Interviewer: The target is an ASCH domain-containing protein from the Bacteroidota/Chlorobiota group.

Target sequence: METLDFETNWNGGKLNMDCFTTFRLHNPKKYAVGNSLIISLKGTPIKEAIIMQIKKVKLSEVNEFMAHIDTGYNREEFAKIVKKMYKNIENIENQDFDFMLLKTTRKIPTLFEKD

Starting nanobody, numbered sequentially along the chain: QVQLQESGGGLVQPGGSLRLSCAASGLIGSYYLMSWYRQAPGKERELVATTFSESDTKQYADSVKGRFTISRDNAKNTVSLQMNSLKPEDTAVYYCNLYDFTTRGIEEYWGQGTQVTVSS

Structure prediction before any mutation:
Amino acid sequence: METLDFETNWNGGKLNMDCFTTFRLHNPKKYAVGNSLIISLKGTPIKEAIIMQIKKVKLSEVNEFMAHIDTGYNREEFAKIVKKMYKNIENIENQDFDFMLLKTTRKIPTLFEKD
Amino acid sequence: QVQLQESGGGLVQPGGSLRLSCAASGLIGSYYLMSWYRQAPGKERELVATTFSESDTKQYADSVKGRFTISRDNAKNTVSLQMNSLKPEDTAVYYCNLYDFTTRGIEEYWGQGTQVTVSS
């Protein structure tokens, strides 16, 4: 089972929600509809989730809806965050990303803040 | 099928120390989460400390931070809880818990518990 790690619980705690989004560099081997992932926060597993939908997009195609629901930030700040996360990738504007909707399938008790 | 066995419980004076150990027998994956829980009489079971096989990150309940240390020996499939500066409120049955992240899903296991009593 593959792991999807988060350094922060974006958008005021999206990882506490039943359904949530993520935006990652395109990886069709790891990301496919129906795949289950272990969701980790700061290196600790917090839950299992299943990929419900994937939309392949370029950074230039991100709208205010996607940016706000994914991070709680507007498009401009979202783009800065993505460029920082992928600072070692040349020509980031031409790269494909997976915008994914995930659904929580099993929670793991943790010592992080809860809803 | 995994089985967990706790050891190291006992009676200790306030300010003393104990080291709990949890041995896992059977086949576990290389990808697992091990935790210590405790349950005092008349109270609900609570998560005390946790560690993940693929991370150096460890988490502790606020009530034990700075006093308890969780450690893991992957070669022996054991986890330990070093408990220092023990207080009467640490009196409880301590349980080892394991989540094994398998290709089929998450499998959860519990030990039988070991009693810790802190009394003057």

Designer: The structures are computed, and every statement about binding is a prediction based on a modeled interface, not a measurement.

Interviewer: The first round changes the binder's Ile106 to Ser, in CDR3. What happens?

Designer: Computed binding stays about level. Isoleucine rests against the target's Ile38, Glu48, Arg106 and Ile108, with a backbone hydrogen bond to Arg106. Serine keeps that bond and trades the packing for hydrogen bonds to Glu48 and Arg106, while the binder's Tyr31, Leu33 and Gln59 pick up contacts. The gains seem to offset the losses, so the starting design remains the parent, the best design so far.

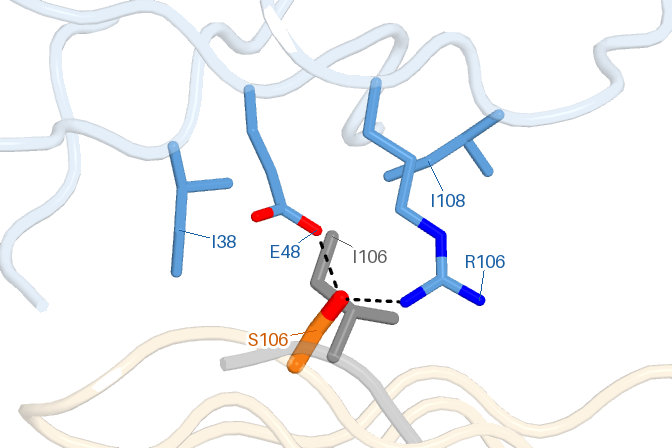
Ile106 to Ser, with the old side chain gray, the new one orange, and the target's Ile38, Glu48, Arg106 and Ile108 blue. The close-ups each come from a single predicted structure, whose polar contacts are dashed; some don't hold up in repeat predictions, and the text doesn't count them.

Interviewer: And Ile106 to Asp?

Designer: That is predicted to impair binding severely, and the model finds no reliable placement for the nanobody. Aspartate could pair with the target's Arg106, but it would also bring a negative charge close to Glu48, which may be the problem.

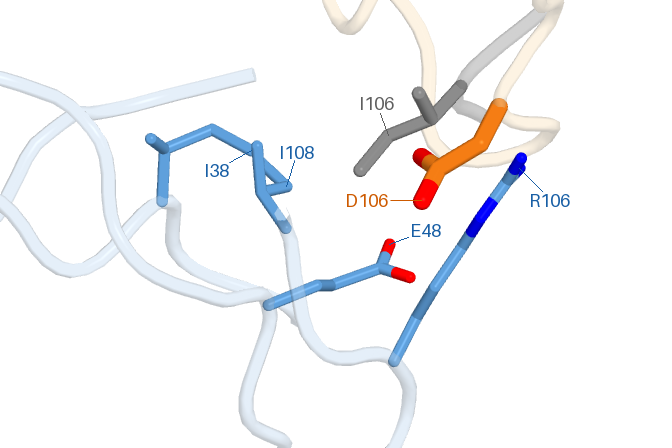
Ile106 to Asp, laid onto the parent's pose beside the target's Ile38, Glu48, Arg106 and Ile108.

Interviewer: Elsewhere in CDR3, what about Phe101 to Leu?

Designer: Predicted binding hardly moves, and the parent stays. Phenylalanine covers a nonpolar patch formed by the target's Ile38, Pro45 and Ile108. Leucine reaches only Pro45, and the binder's Gln59 loses the target's Phe112. However, the binder's Leu33 now meets Ile108, perhaps making up some of the difference.

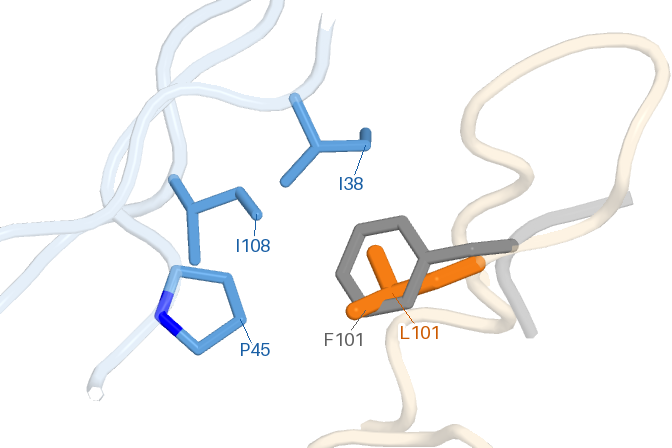
Phe101 to Leu, with the target's Ile38, Pro45 and Ile108.

Interviewer: How does Leu33 to Tyr fare, in CDR1?

Designer: The variant is much less likely to bind, by the model, and its position on the target is uncertain. Leucine only grazes the target's Thr44, Pro45 and Ile108. Light contact need not mean spare room, and the larger, rigid ring may not fit.

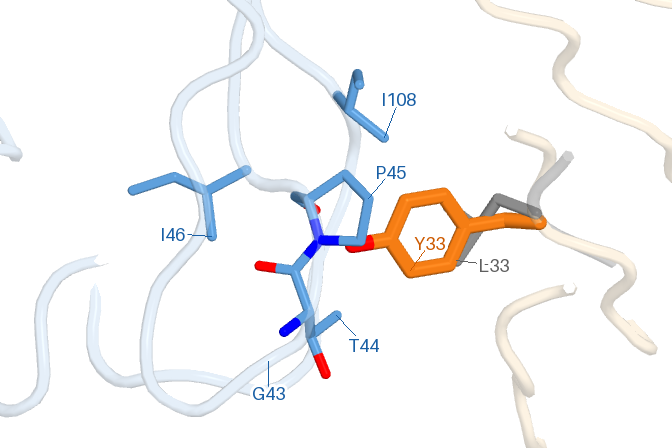
Leu33 to Tyr, overlaid on the parent's pose near the target's Thr44, Pro45 and Ile108.

Interviewer: What does Ser55 to Asp do in CDR2?

Designer: Computed binding drops sharply, with no trustworthy structure for the complex. Serine just brushes the target's Gly43. A carboxylate might sit badly near backbone oxygens there, but so slight a contact doesn't explain the size of the loss.

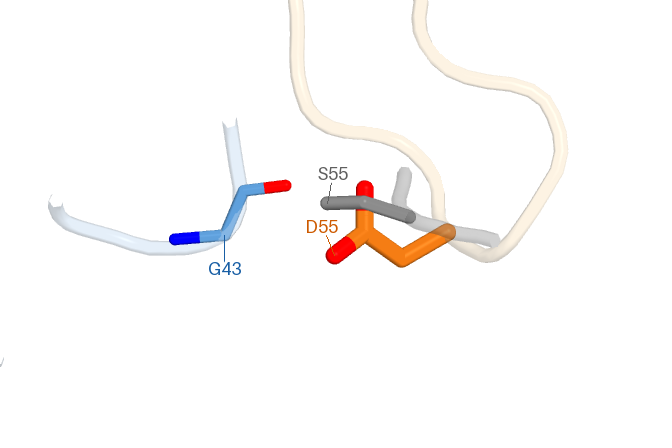
Ser55 to Asp, laid onto the parent's pose next to the target's Gly43.

Interviewer: Back in CDR3, what about Ile106 to His?

Designer: It is predicted to impair binding greatly, and no dependable binding arrangement emerges. Since serine is tolerated, polarity alone is an unlikely cause. The ring may be too broad for the space by the target's Glu48 and Arg106.

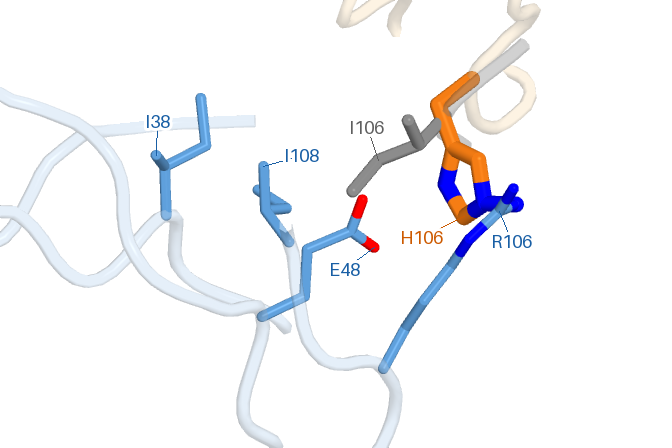
Ile106 to His, with the target's Ile38, Glu48, Arg106 and Ile108.

Interviewer: And Thr102 to Pro, in the same loop?

Designer: Computed binding goes up, and this becomes the parent. Both residues merely skim the target's Met1, so the changes lie elsewhere. The binder's Tyr31 gains contact with the target's Ile38, Leu33 with Pro45, and Phe52 with Thr3. Meanwhile, the binder's Leu47 loses Pro109 and its Ile106 loses Ile38. Proline restricts the backbone, so it may hold CDR3 in a useful shape.

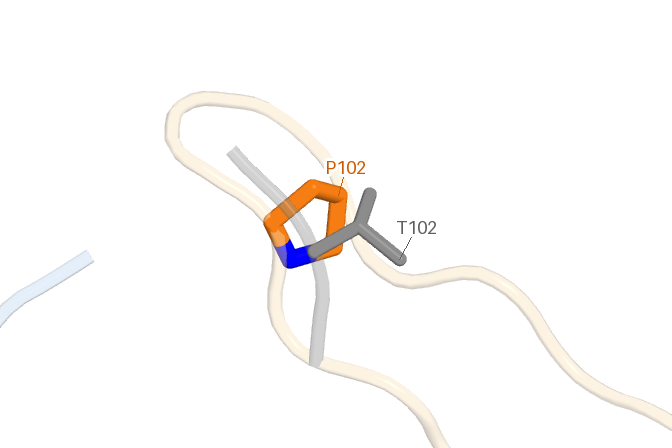
Thr102 to Pro, with no target residue close enough to be drawn.

Interviewer: With Pro102 in place, what comes of Phe52 to Arg?

Designer: By the model, the nanobody becomes far less likely to bind, and it cannot be placed with any certainty. This CDR2 phenylalanine lies against the target's Thr3 and Pro45. Aromatic rings pair well with proline, and a flexible, charged side chain is probably a poor replacement.

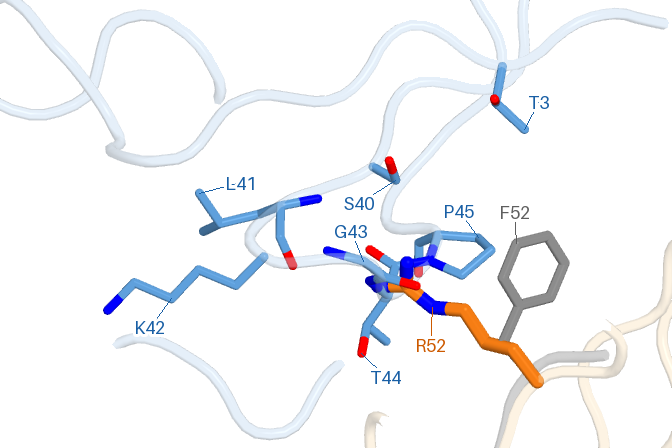
Phe52 to Arg, overlaid on the parent's pose near the target's Thr3 and the stretch from Ser40 to Pro45.

Interviewer: What about Tyr99 to Thr, in CDR3?

Designer: Computed binding falls steeply, leaving the complex poorly defined. Tyrosine leans on the target's Ile108 and Pro109. Threonine is probably too short to cover them.

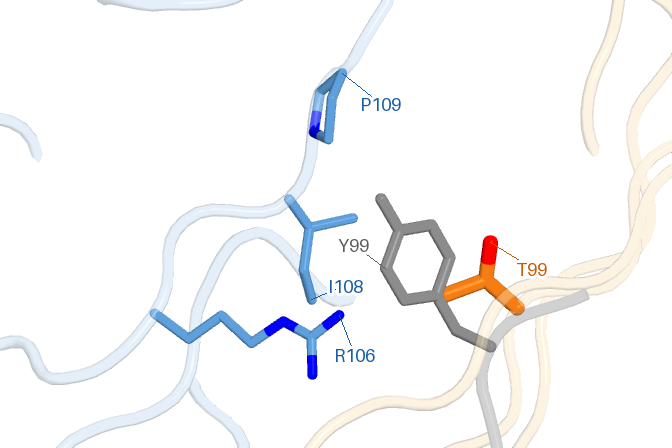
Tyr99 to Thr, with the target's Arg106, Ile108 and Pro109.

Interviewer: Further along that loop, Arg104 to Tyr?

Designer: This substitution is predicted to impair binding. Arginine has glancing contact with the target's Met1 and Glu48, and tyrosine keeps only the touch on Met1. Losing a positive charge near Glu48 could matter, although there was no salt bridge to break.

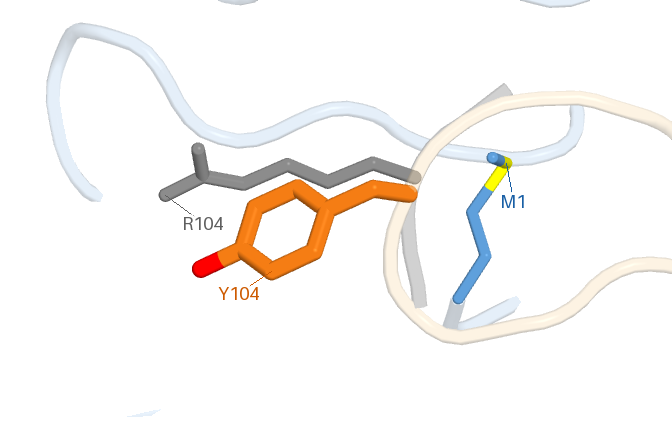
Arg104 to Tyr, beside the target's Met1.

Interviewer: And its neighbor, Gly105 to Ser?

Designer: Computed binding goes down a long way, and the model settles on no convincing complex. Glycine makes a backbone hydrogen bond to the target's Glu48. Serine has the same backbone groups, so I infer that the loop needs either a bend that glycine permits or the space it leaves.

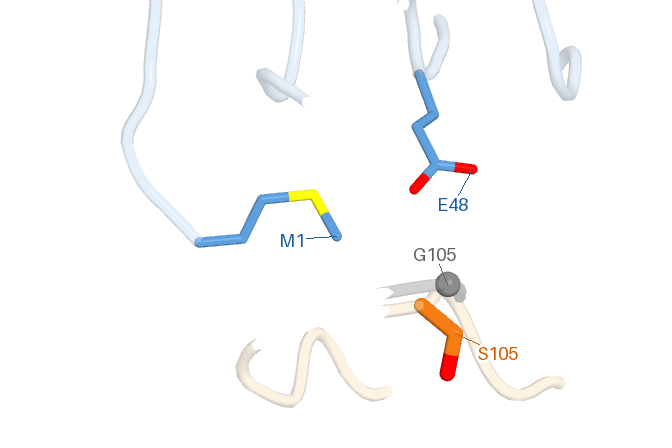
Gly105 to Ser, with the target's Met1 and Glu48.

Interviewer: How does Phe101 to Met compare with the parent?

Designer: It is much less likely to bind, by the model, with no reliable fit against the target. Methionine is nonpolar, so it might seem to suit the target's Ile38, Pro45 and Ile108. Its flexible chain may fill that patch less well than a ring or branched leucine, though leucine was tried before Pro102 came in.

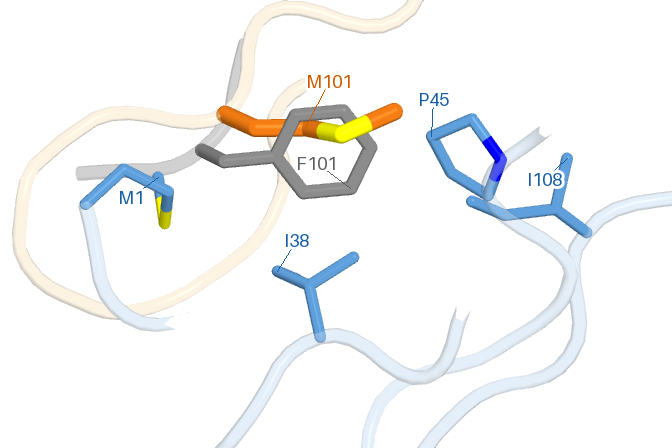
Phe101 to Met, with the target's Met1, Ile38, Pro45 and Ile108.

Interviewer: And Phe101 to Arg?

Designer: A large drop in computed binding follows, and the binding geometry is left unresolved. Arginine is also flexible, and it would put a charge against the nonpolar surface that phenylalanine covers.

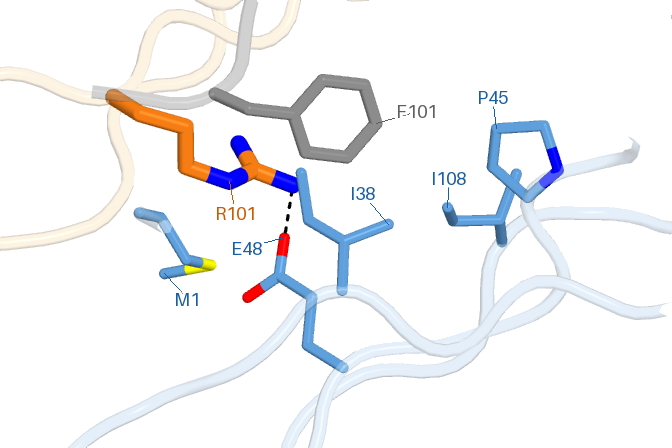
Phe101 to Arg, with the target's Met1, Ile38, Pro45, Glu48 and Ile108.

Interviewer: What does Ile106 to Thr do?

Designer: It is predicted to improve binding, and it joins Pro102 in the parent. Isoleucine was resting on the target's Glu48, Arg106 and Ile108. Threonine gives up the Ile108 contact, keeps the backbone hydrogen bond to Arg106, and bonds to Glu48 through both its backbone and its side chain. It combines isoleucine's branching with serine's hydroxyl, without aspartate's charge or histidine's ring. That may explain its advantage, although those other substitutions were made without Pro102.

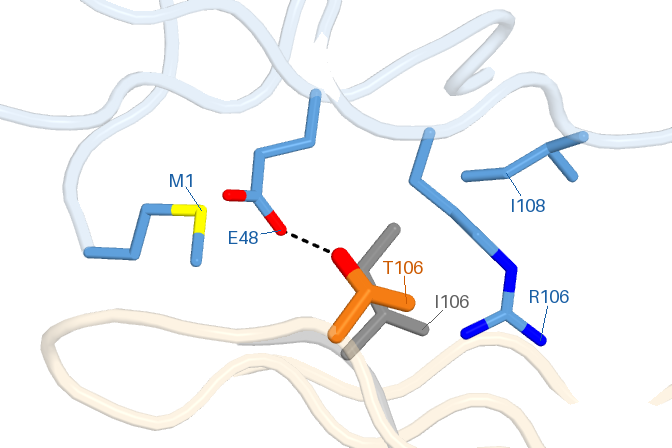
Ile106 to Thr, with the target's Met1, Glu48, Arg106 and Ile108.

Interviewer: On this new parent, what happens with Phe101 to Arg?

Designer: Again it is predicted to impair binding heavily, and no credible complex forms. Phenylalanine now touches the target's Met1 as well as Ile38, Pro45 and Ile108. The same outcome on two parents suggests that arginine is a poor match for this patch.

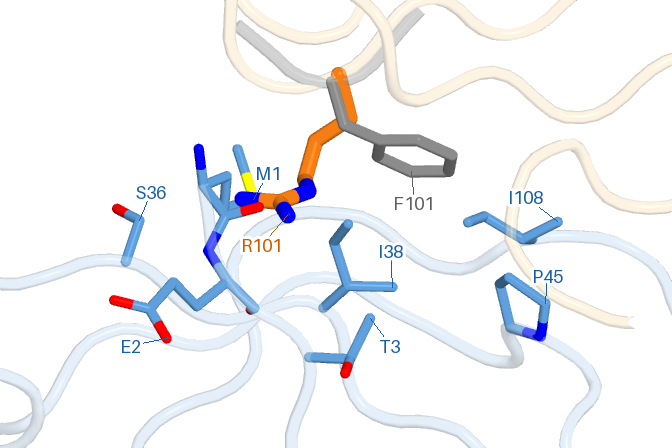
Phe101 to Arg, laid onto the parent's pose near target residues including Met1, Ile38, Pro45 and Ile108.

Interviewer: In CDR1, what about Tyr31 to Lys?

Designer: Computed binding rises sharply, and the substitution is kept. Tyrosine sits against the target's Met1 and Ile38. Lysine retains the Ile38 contact, hydrogen bonds to the backbone of Met1 and forms a salt bridge with Glu2. Its hydrocarbon stem and charged tip seem well suited to a nonpolar spot beside an acidic residue.

CDR2 shifts too. The binder's Phe52 loses the target's Thr3, but Glu54 hydrogen bonds to that residue, and Ser55 and Thr57 both bond to the backbone of the target's Gly43. These contacts may contribute to the gain.

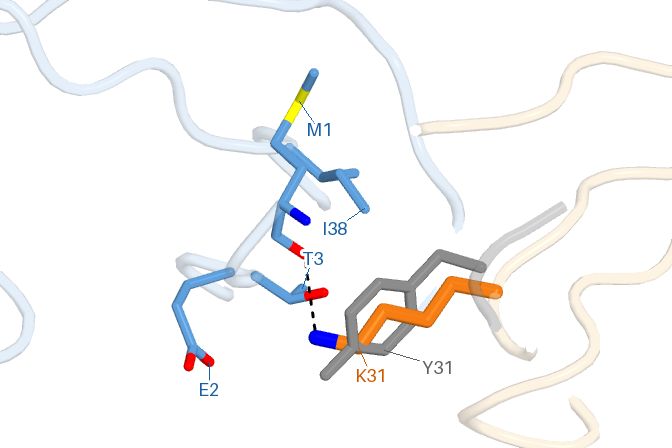
Tyr31 to Lys, with the target's Met1, Glu2, Thr3 and Ile38.

Interviewer: Which design is best overall?

Designer: The one carrying Tyr31 to Lys, Thr102 to Pro and Ile106 to Thr. By the model, it is far more likely to bind than the starting nanobody, and its interface is predicted with confidence.

Its sequence is: QVQLQESGGGLVQPGGSLRLSCAASGLIGSKYLMSWYRQAPGKERELVATTFSESDTKQYADSVKGRFTISRDNAKNTVSLQMNSLKPEDTAVYYCNLYDFPTRGTEEYWGQGTQVTVSS

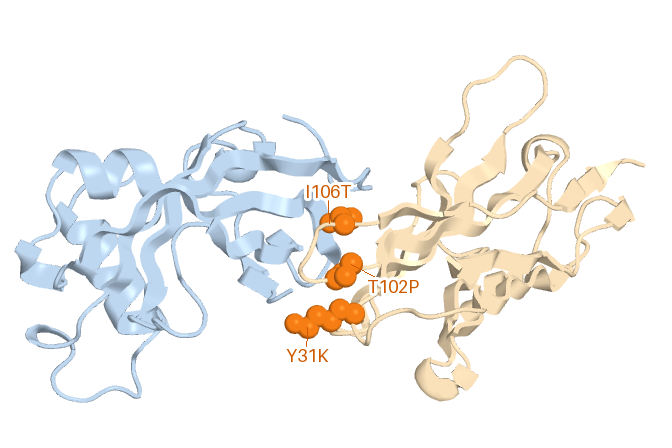
The whole final complex, with the target pale blue, the binder pale orange and the side chains that differ from the start as orange spheres.

Interviewer: So what does this target want from a binder?

Designer: The predictions favor a nonpolar center with well-matched polar groups around it. The binder's Phe101, Tyr99, Phe52 and Leu33 together cover the target's Ile38, Pro45, Ile108 and Pro109. Aromatic rings suit the first three, with leucine also tolerated at 101.

Around that center, they favor lysine at binder position 31 for the target's Met1 and Glu2, and threonine at 106 for its Glu48 and Arg106. CDR3 does best with proline at 102, arginine at 104 and glycine at 105, while small hydroxyl side chains at 55 and 57 meet the target's Gly43. The binder's Leu47 and Gln59 contact the target's stretch from Pro109 to Phe112, and its Glu108 pairs with the target's Arg106, though none of those three was varied.

The predictions argue against arginine at binder positions 52 or 101, methionine at 101, and aspartate at 55 or 106. They also disfavor shrinking Tyr99 to threonine, putting tyrosine at 104, and adding bulk where space seems tight, as with tyrosine at 33, serine at 105 or histidine at 106.